What makes an antibody Fv better against a CutA protein: a step-by-step walk through one design series

The target is the divalent-cation tolerance protein CutA from a Planctomycetota bacterium, and the sequence used may be one domain of it. CutA proteins are small and widespread, and are best known for forming trimers.

Target sequence: MEKVMLCISTSPPDLAGQLARQLVEEALAACVNVLPGARSVYRWKGEIEEEAESLLLLKTAENRVDALESRLRQLHPHDCPEFIVLTVDGGSEEYLTWVLENSRSREEPRG

The site is a mixed surface. One part is helical, with Asp14, Leu15, Gln18, Arg21, Gln22, Gln74 and Leu75. The other is made of strands, with Pro36, Gly37, Arg39, Tyr42 and the acidic pair Glu49 and Glu51. Pro12, His76, Pro77 and His78 sit in loops at the edges. A binder therefore meets greasy patches, acids and a few basic residues side by side.

The binder is an antibody Fv with a heavy and a light variable domain. Residues are numbered sequentially along each chain.

Starting design: VH: EVQLQQSGAELVKPGASVKLSCTASGFTITKDVIHWVKQRPEQGLEWIGRIIIILNQAKYDPKFQGKATITADTSSNTAYLQLSSLTSEDTAVYYCARRGKYMYWGQGTTLTVSS VL: DIVLTQSQKFMSTSVGDRVSVTCKASQNVNSALAWYQQKPGQSPKALIYSASNRASGVPDRFTGSGSGTDFTLTISNVQSEDLAEYFCQQGLSEVSTFGGGTKLEIK

Predicted starting complex, target first:
Amino acid sequence: MEKVMLCISTSPPDLAGQLARQLVEEALAACVNVLPGARSVYRWKGEIEEEAESLLLLKTAENRVDALESRLRQLHPHDCPEFIVLTVDGGSEEYLTWVLENSRSREEPRG
Amino acid sequence: EVQLQQSGAELVKPGASVKLSCTASGFTITKDVIHWVKQRPEQGLEWIGRIIIILNQAKYDPKFQGKATITADTSSNTAYLQLSSLTSEDTAVYYCARRGKYMYWGQGTTLTVSS
Amino acid sequence: DIVLTQSQKFMSTSVGDRVSVTCKASQNVNSALAWYQQKPGQSPKALIYSASNRASGVPDRFTGSGSGTDFTLTISNVQSEDLAEYFCQQGLSEVSTFGGGTKLEIK
Repeated sequence: MEKVMLCISTSPPDLAGQLARQLVEEALAACVNVLPGARSVYRWKGEIEEEAESLLLLKTAENRVDALESRLRQLHPHDCPEFIVLTVDGGSEEYLTWVLENSRSREEPRG
Repeated sequence: EVQLQQSGAELVKPGASVKLSCTASGFTITKDVIHWVKQRPEQGLEWIGRIIIILNQAKYDPKFQGKATITADTSSNTAYLQLSSLTSEDTAVYYCARRGKYMYWGQGTTLTVSS
Repeated sequence: DIVLTQSQKFMSTSVGDRVSVTCKASQNVNSALAWYQQKPGQSPKALIYSASNRASGVPDRFTGSGSGTDFTLTISNVQSEDLAEYFCQQGLSEVSTFGGGTKLEIK
């Protein structure tokens, strides 16, 4: 049985919506939740930095995670965007089936 | 050095079109988002739109829909702003800006629309 | 569109003073607010991003504060080179907007 994965990333707030739409349109994620109002706090080159961001919760099939990460790196304004992967150990069977069905690769000729 | 170099001043007649350019040096614009901003002395800064270059997708403020067209050419490392059906209201300084944690601005291009 | 209002269009101050420029958003922008300085004849330069973080190279006398709808740029120990127009900008929505600007004059 194929697993559903919950992936976590962040985005500048003004780009989060377009990133989410693009990833769903390409069937790399069945659903992307965009949660605004994150404040990312981290150390960079000896200084504590804070950044306003949106949190992205991406639901997809396990076999799509590598493609999802690769595409997100292409689209994301940061060179190394946050990407963390969690296994979904359970949930609504109907919802999880829907995630698997809506994250399948689209058929295209190889060019 | 990372820079956005904009094309030179333009003097054009009403009704014409103009295409302003914004060329990046010190970086490749393919993965960037380029914004365009209009500034008239009495009106402050007005956001025109932006292009997500890798997706070739532009988004505009509704006030500029139909007036402005934003494009990019990755082979010349250049973004463009085309303004159509020019009127005196289009007389302004036009800035391009690269998105980062904050905007990094070009030097601006003065457009004068005069009969 | 999110409207940003800078209620004071002009402010006058003296070297060494402390001045505050305000910006009010028509709806919650969380901390996604930036401040820019534009000196006469120049393009805008970033001062503050994410409401309170100084951009690279910006002196400590520039301080940003606020969240949600009410934001303030404070300039402590004003210097003669601070003669400029100051703009707020929201970075929350896909359609960006700017405040109307506040021109700071130095006596």

In the starting model, heavy Ile52, Ile54 and Leu55 lay against the target's helices, while heavy Arg99 and Lys101 paired with the target's Asp14 and Glu49. On the light chain, Ser50 and Asn53 bonded along the target's strands, and Glu94 formed a salt bridge with the target's Arg21. The structures and the binding effects described here are all computed, not measured, and any of them could be wrong. Each step below was compared with the baseline, meaning the best design up to that point.

Step 1 combined heavy R99M, light S52N and light E94R. Predicted affinity was far lower, so the baseline stayed as it was. Heavy Arg99 had a salt bridge with the target's Asp14, and light Glu94 had one with the target's Arg21; light Ser52 only grazed Arg39. The model did not settle on a trustworthy pose for the variant, so its new contacts can't be read. A likely factor is charge: Met99 can't pair with an acid, and Arg94 would face another arginine. The three effects can't be separated.

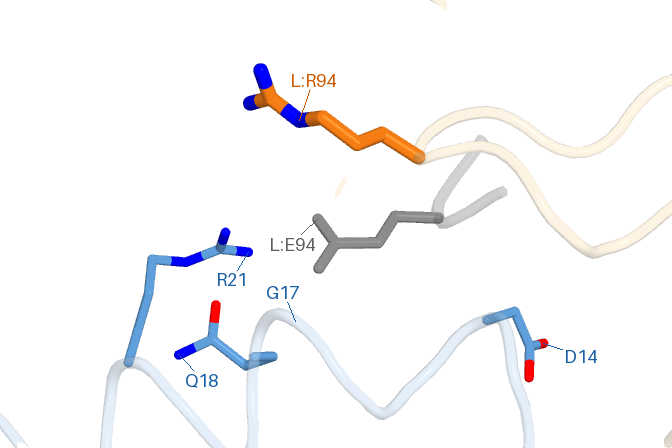
Light E94R laid onto the earlier design's pose, near the target's Asp14, Gly17, Gln18 and Arg21, with the old side chain gray, the new one orange and the target's residues blue. Each close-up shows one of several predicted models, with close polar atoms joined by dashes; some don't hold up in repeat predictions, and the text doesn't count them.

Step 2 was a single replacement in the light chain's third CDR loop, G91Y. The variant was predicted to bind more tightly and became the new baseline. Gly91 had offered only a backbone-to-backbone hydrogen bond with the target's Asp14. Tyr91 kept that bond and added side-chain packing on Pro13 and Asp14. The gain probably came from the aromatic ring covering surface that glycine, with no side chain, left open.

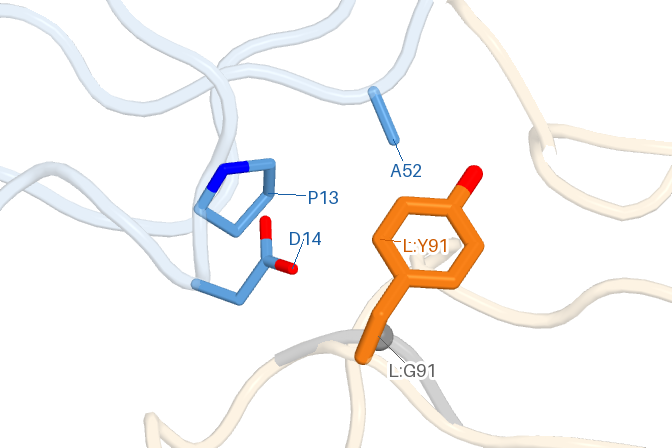
Light G91Y with the target's Pro13, Asp14 and Ala52.

Step 3 joined heavy R50K, heavy L55R and light Y49F. This was expected to be a much weaker binder, and the baseline was kept. On paper the heavy chain gained contacts: Lys50 bonded to the backbone of the target's Asp14, and Arg55 reached Gln18 and Leu19 while still touching Gln22 and Leu75. On the light side, Phe49 lost the hydrogen bond that Tyr49 had made to the target's Glu49, and heavy Gln57 lost its bond to Gln18. Those losses look small beside the drop, so the contacts don't fully explain it.

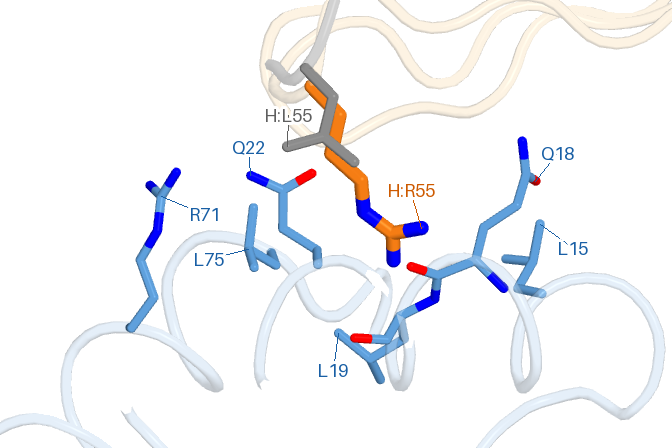
Heavy L55R with the target's Leu15, Gln18, Leu19, Gln22, Arg71 and Leu75.

Step 4 changed three light-chain residues together: A32L, L92E and S93D. The set was predicted to destabilize the complex badly, and it was not carried forward. Leu32 still packed on the target's Pro13, as Ala32 had. Glu92 and Asp93 lost the slight contacts of the residues they replaced, and packing by light Asn30 and Ser50 disappeared as well. One plausible reason is that two new acids were placed close to the target's Asp14, where like charges repel.

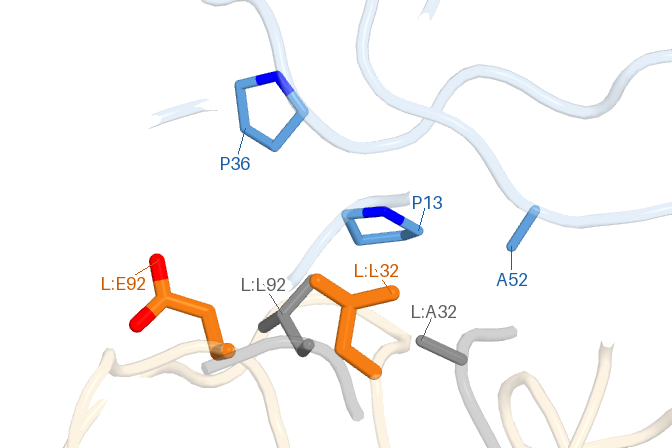
Light A32L and light L92E with the target's Pro13, Pro36 and Ala52.

Step 5 tested heavy K31N alone. Predicted affinity was about the same, and the baseline did not change. Lys31, in the first heavy CDR loop, had bonded to the backbone of the target's Arg73 and His76. The shorter Asn31 lost both bonds and only brushed Gln74, and heavy Ile54 no longer packed on Leu75. Since little changed overall, those lysine bonds seem to count for little in the prediction.

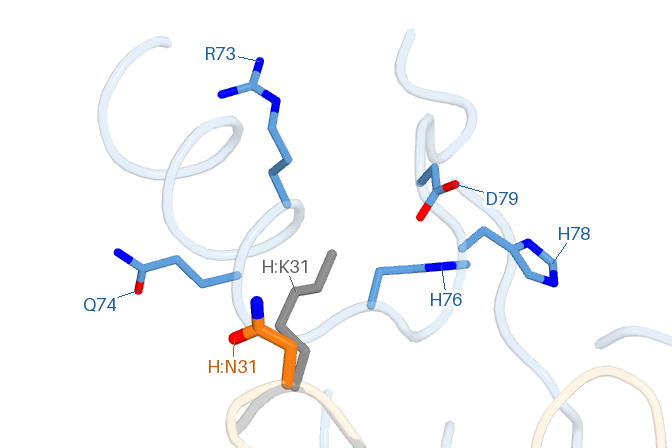
Heavy K31N with the target's Arg73, Gln74, His76, His78 and Asp79.

Step 6 brought together heavy K31Y, heavy I52H and light E94L. The trio was predicted to bind far more weakly, leaving the baseline in place. Before the change, Ile52 packed on the target's Leu15 and Gln18, and Glu94 held its salt bridge with Arg21. The variant had no reliable pose, so only the losses can be discussed. Leucine can't form that salt bridge, and histidine is more polar than the isoleucine it replaced; either could have contributed.

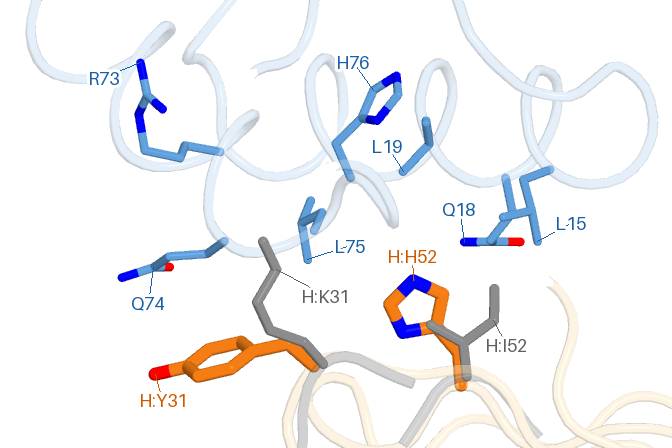
Heavy K31Y and heavy I52H laid onto the earlier design's pose, with the target's Leu15, Gln18, Leu19, Arg73, Gln74, Leu75 and His76.

Step 7 put heavy I52W, heavy Q57D and light N53T into one variant. It was expected to be a stronger binder, and all three replacements were carried forward. Trp52 kept the contacts with the target's Leu15 and Gln18 and extended to Leu19. Asp57 packed on Gln18 where Gln57 had hydrogen-bonded to it, and Thr53 kept the bond to the backbone of Glu50. The larger aromatic surface of tryptophan is the likeliest source of the gain, though no variant isolated it.

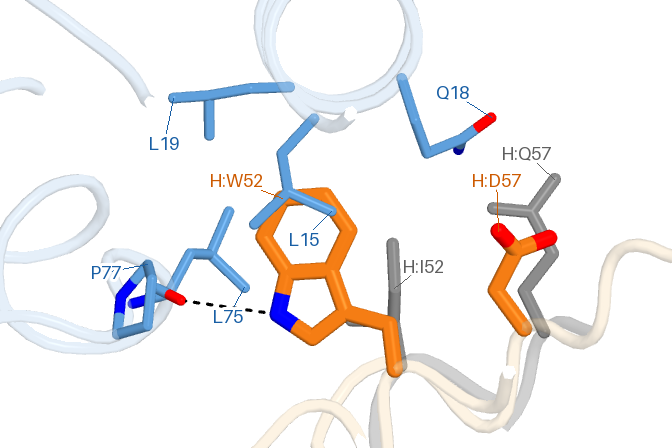
Heavy I52W and heavy Q57D with the target's Leu15, Gln18, Leu19, Leu75 and Pro77.

Step 8 paired heavy R50H and heavy L55F with light L92M. The result was a lower predicted affinity, and the baseline held. This came despite several added contacts: His50 bonded to the target's Gln18, Phe55 reached Leu19, and Met92 packed on Pro36. Heavy Lys31 lost a bond to the backbone of His76, but step 5 suggests that matters little. The contacts don't account for the drop.

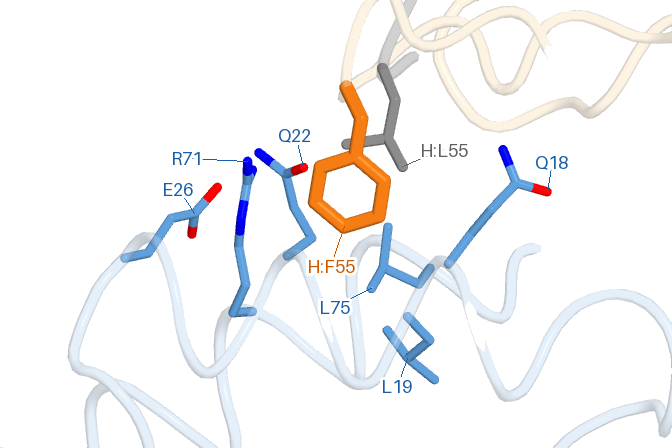
Heavy L55F with the target's Gln18, Leu19, Gln22, Glu26, Arg71 and Leu75.

Step 9 consisted of heavy I54G, heavy D57Y and light S96P. No real change in binding was predicted, and the baseline stayed. Gly54 gave up the packing of Ile54 on the target's Gln74 and Leu75. Tyr57 packed on Gln18 much as Asp57 had, and light residue 96 had no steady contact either way. New bonds from heavy Lys31 and Arg50 to the target's backbone may have offset the lost greasy contact.

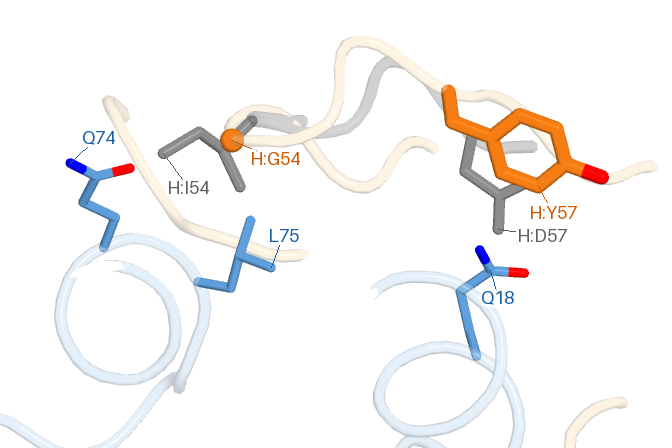
Heavy I54G and heavy D57Y with the target's Gln18, Gln74 and Leu75.

Step 10 placed leucine at three positions: heavy D57L, light Y49L and light Y91L. The variant was predicted to bind about as well as the baseline, which was retained. Leu57 still packed on the target's Gln18, and Leu91 kept the backbone bond and the packing on Asp14 but lost Pro13. Leu49 lost the faint contact of Tyr49. Leucine is also greasy, which may be why it stood in for tyrosine at 91 without much cost.

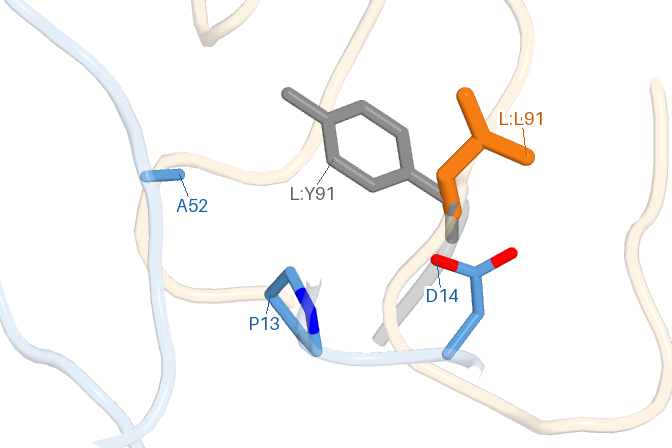
Light Y91L with the target's Pro13, Asp14 and Ala52.

Step 11 introduced heavy V33F, light S31N and light Y91K. The complex was predicted to be destabilized, and the baseline was kept. Phe33 added Pro77 to the existing contact with the target's Leu15, and Asn31 packed on Arg39 and Ala52. Lys91, however, lost both the packing on Pro13 and Asp14 and the backbone bond to Asp14. Swapping an aromatic ring for a flexible charged chain probably hurt, although the three changes came together.

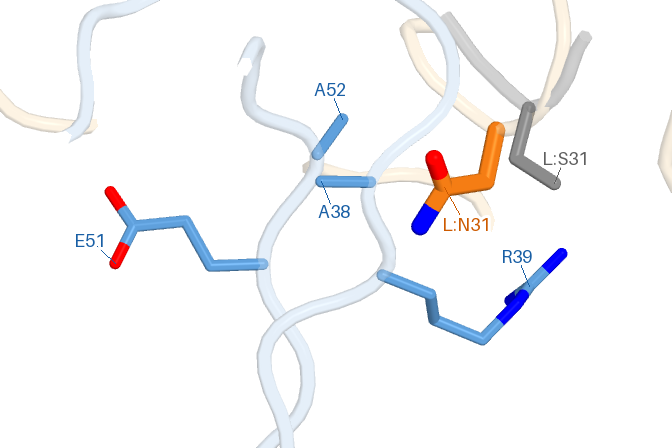
Light S31N with the target's Ala38, Arg39, Glu51 and Ala52.

Step 12 was heavy K101R by itself. Predicted affinity barely moved, so the baseline was unchanged. Lys101, in the third heavy CDR loop, had bonded to the target's Tyr42 and formed salt bridges with Glu49 and Glu51. Arg101 kept the one with Glu51 and picked up His78 instead of the others. Both side chains are positively charged, which fits this acidic patch and may explain the even result.

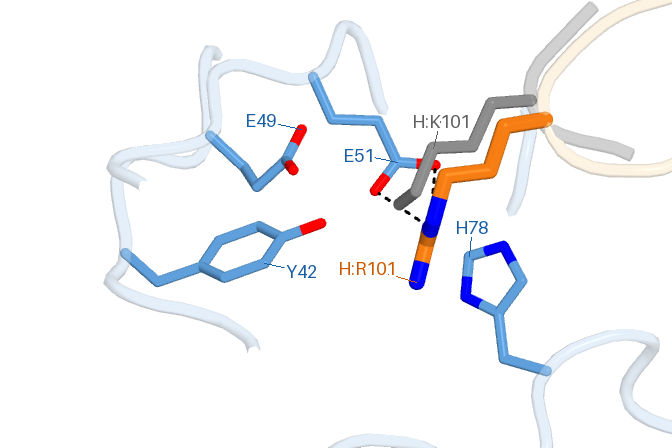
Heavy K101R with the target's Tyr42, Glu49, Glu51 and His78.

Step 13 grouped heavy W52F, light N30K and light S50V. It was expected to be a weaker binder and was set aside. Phe52 touched the same target residues as Trp52, namely Leu15, Gln18 and Leu19, and Lys30 still packed on Gly37. Val50 kept its backbone bond to Arg39, but its side chain could not replace the hydrogen bond of Ser50 to the backbone of Ala52. That lost polar contact is one possible cause; the smaller ring at heavy 52 is another.

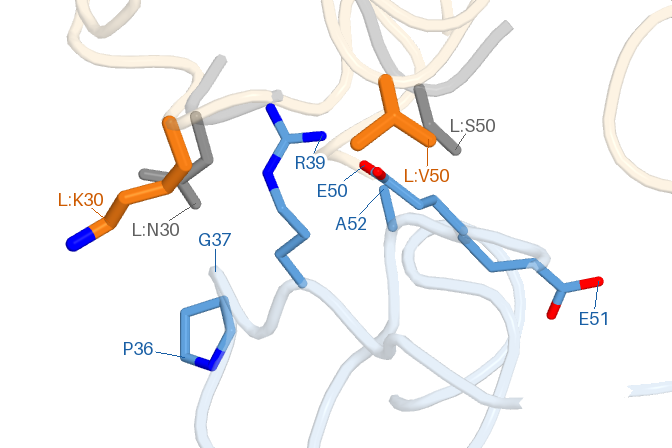
Light S50V and light N30K with the target's Pro36, Gly37, Arg39, Glu50, Glu51 and Ala52.

Step 14 combined heavy R99Q, light S31G and light L92Y. The variant was predicted to bind more tightly, and its three replacements joined the baseline. Gln99 exchanged the salt bridge with the target's Asp14 for a hydrogen bond, and Gly31 made only slight contact, as Ser31 had. Tyr92 packed on Pro36, which Leu92 had merely grazed. That extra aromatic contact may have helped, but the gain can't be assigned to one change.

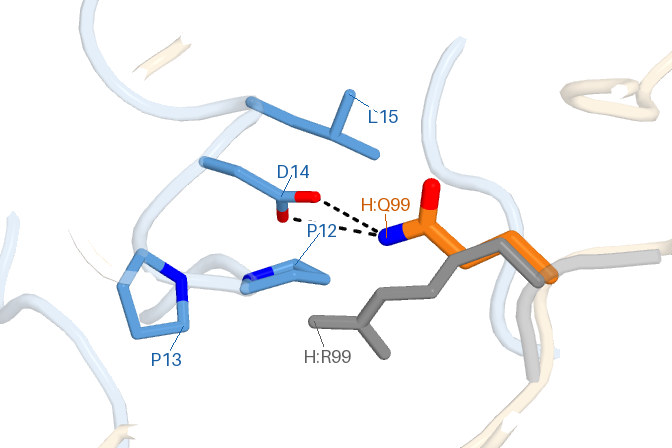
Heavy R99Q with the target's Pro12, Pro13, Asp14 and Leu15.

Step 15 took in light G31D, light Y91R and light S93F. Predicted binding was level with the baseline, which remained. Asp31 formed a salt bridge with the target's Arg39, and Arg91 formed one with Asp14 while keeping the backbone bond; Phe93 added nothing steady. Arg91 also lost the packing on Pro13, so new charge pairs may simply have balanced lost aromatic contact.

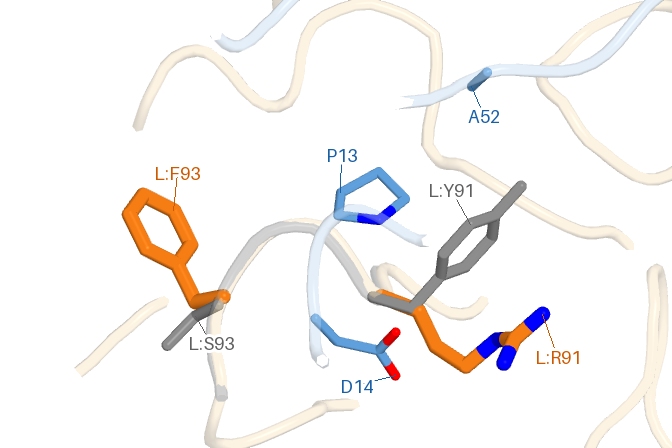
Light Y91R and light S93F with the target's Pro13, Asp14 and Ala52.

Step 16 made one replacement, light N30L. The prediction showed no meaningful difference, and the baseline stood. Leu30 packed on the target's Pro36 as well as Gly37, but light Tyr92 lost its own packing on Pro36. One greasy contact seems to have replaced another.

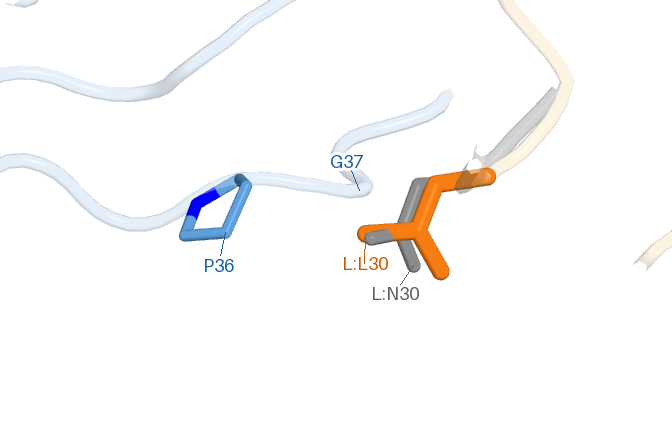
Light N30L with the target's Pro36 and Gly37.

Step 17 altered three positions in the second heavy CDR loop: W52I, L55F and D57Y. Predicted affinity was lower, and the baseline was not replaced. Trp52 had packed on the target's Leu15, Gln18, Leu19 and Leu75 and bonded to the backbone of Leu75; Ile52 kept only Leu15 and Gln18. Phe55 and Tyr57 held good contacts, so the loss of tryptophan's broad surface is the likelier reason.

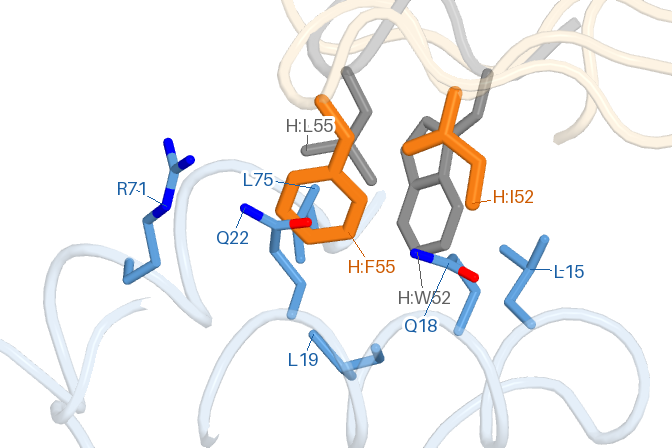
Heavy L55F and heavy W52I with the target's Leu15, Gln18, Leu19, Gln22, Arg71 and Leu75.

The best design overall was therefore the one from step 14. It differs from the start by heavy I52W, Q57D and R99Q and light S31G, N53T, G91Y and L92Y, and is predicted to bind far more tightly than the starting design.

Final design: VH: EVQLQQSGAELVKPGASVKLSCTASGFTITKDVIHWVKQRPEQGLEWIGRIWIILNDAKYDPKFQGKATITADTSSNTAYLQLSSLTSEDTAVYYCARQGKYMYWGQGTTLTVSS VL: DIVLTQSQKFMSTSVGDRVSVTCKASQNVNGALAWYQQKPGQSPKALIYSASTRASGVPDRFTGSGSGTDFTLTISNVQSEDLAEYFCQQYYSEVSTFGGGTKLEIK

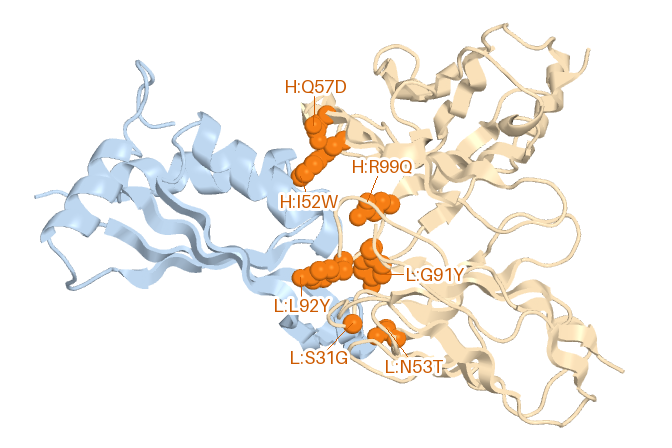
The whole final complex, with the target pale blue, the binder pale orange and the side chains that differ from the start shown as orange spheres.

What does this target want from a binder? The predictions favor a large aromatic side chain at heavy 52, over the target's Leu15, Gln18 and Leu19. Tryptophan arrived in a better variant, and the sets with histidine, phenylalanine or isoleucine there all did worse, though always alongside other changes. Light 91 favors tyrosine against the target's Pro13 and Asp14. That is the clearest lesson, because the gain over glycine was seen alone; leucine and arginine held level in mixed sets, while lysine was in a weaker one.

Charge should match the surface. A basic residue at heavy 101 suits the target's Glu49 and Glu51, with lysine and arginine about equal. Glutamate at light 94 suits Arg21, and both sets that removed it fell sharply. Heavy 99 accepted glutamine, which can still bond to Asp14, whereas the set with methionine did badly. New acids at light 92 and 93, near Asp14, are best avoided, while tyrosine at 92 came in with a gain.

Heavy Arg50 and Leu55 are safest left alone, since every set that changed them lost ground, even when contacts were added. Serine at light 50 also looks worth keeping, on the evidence of one mixed set. Heavy 31, heavy 57 and light 30 look more forgiving. More contacts did not reliably mean stronger predicted binding, so a contact list is better used as a guide than as a verdict.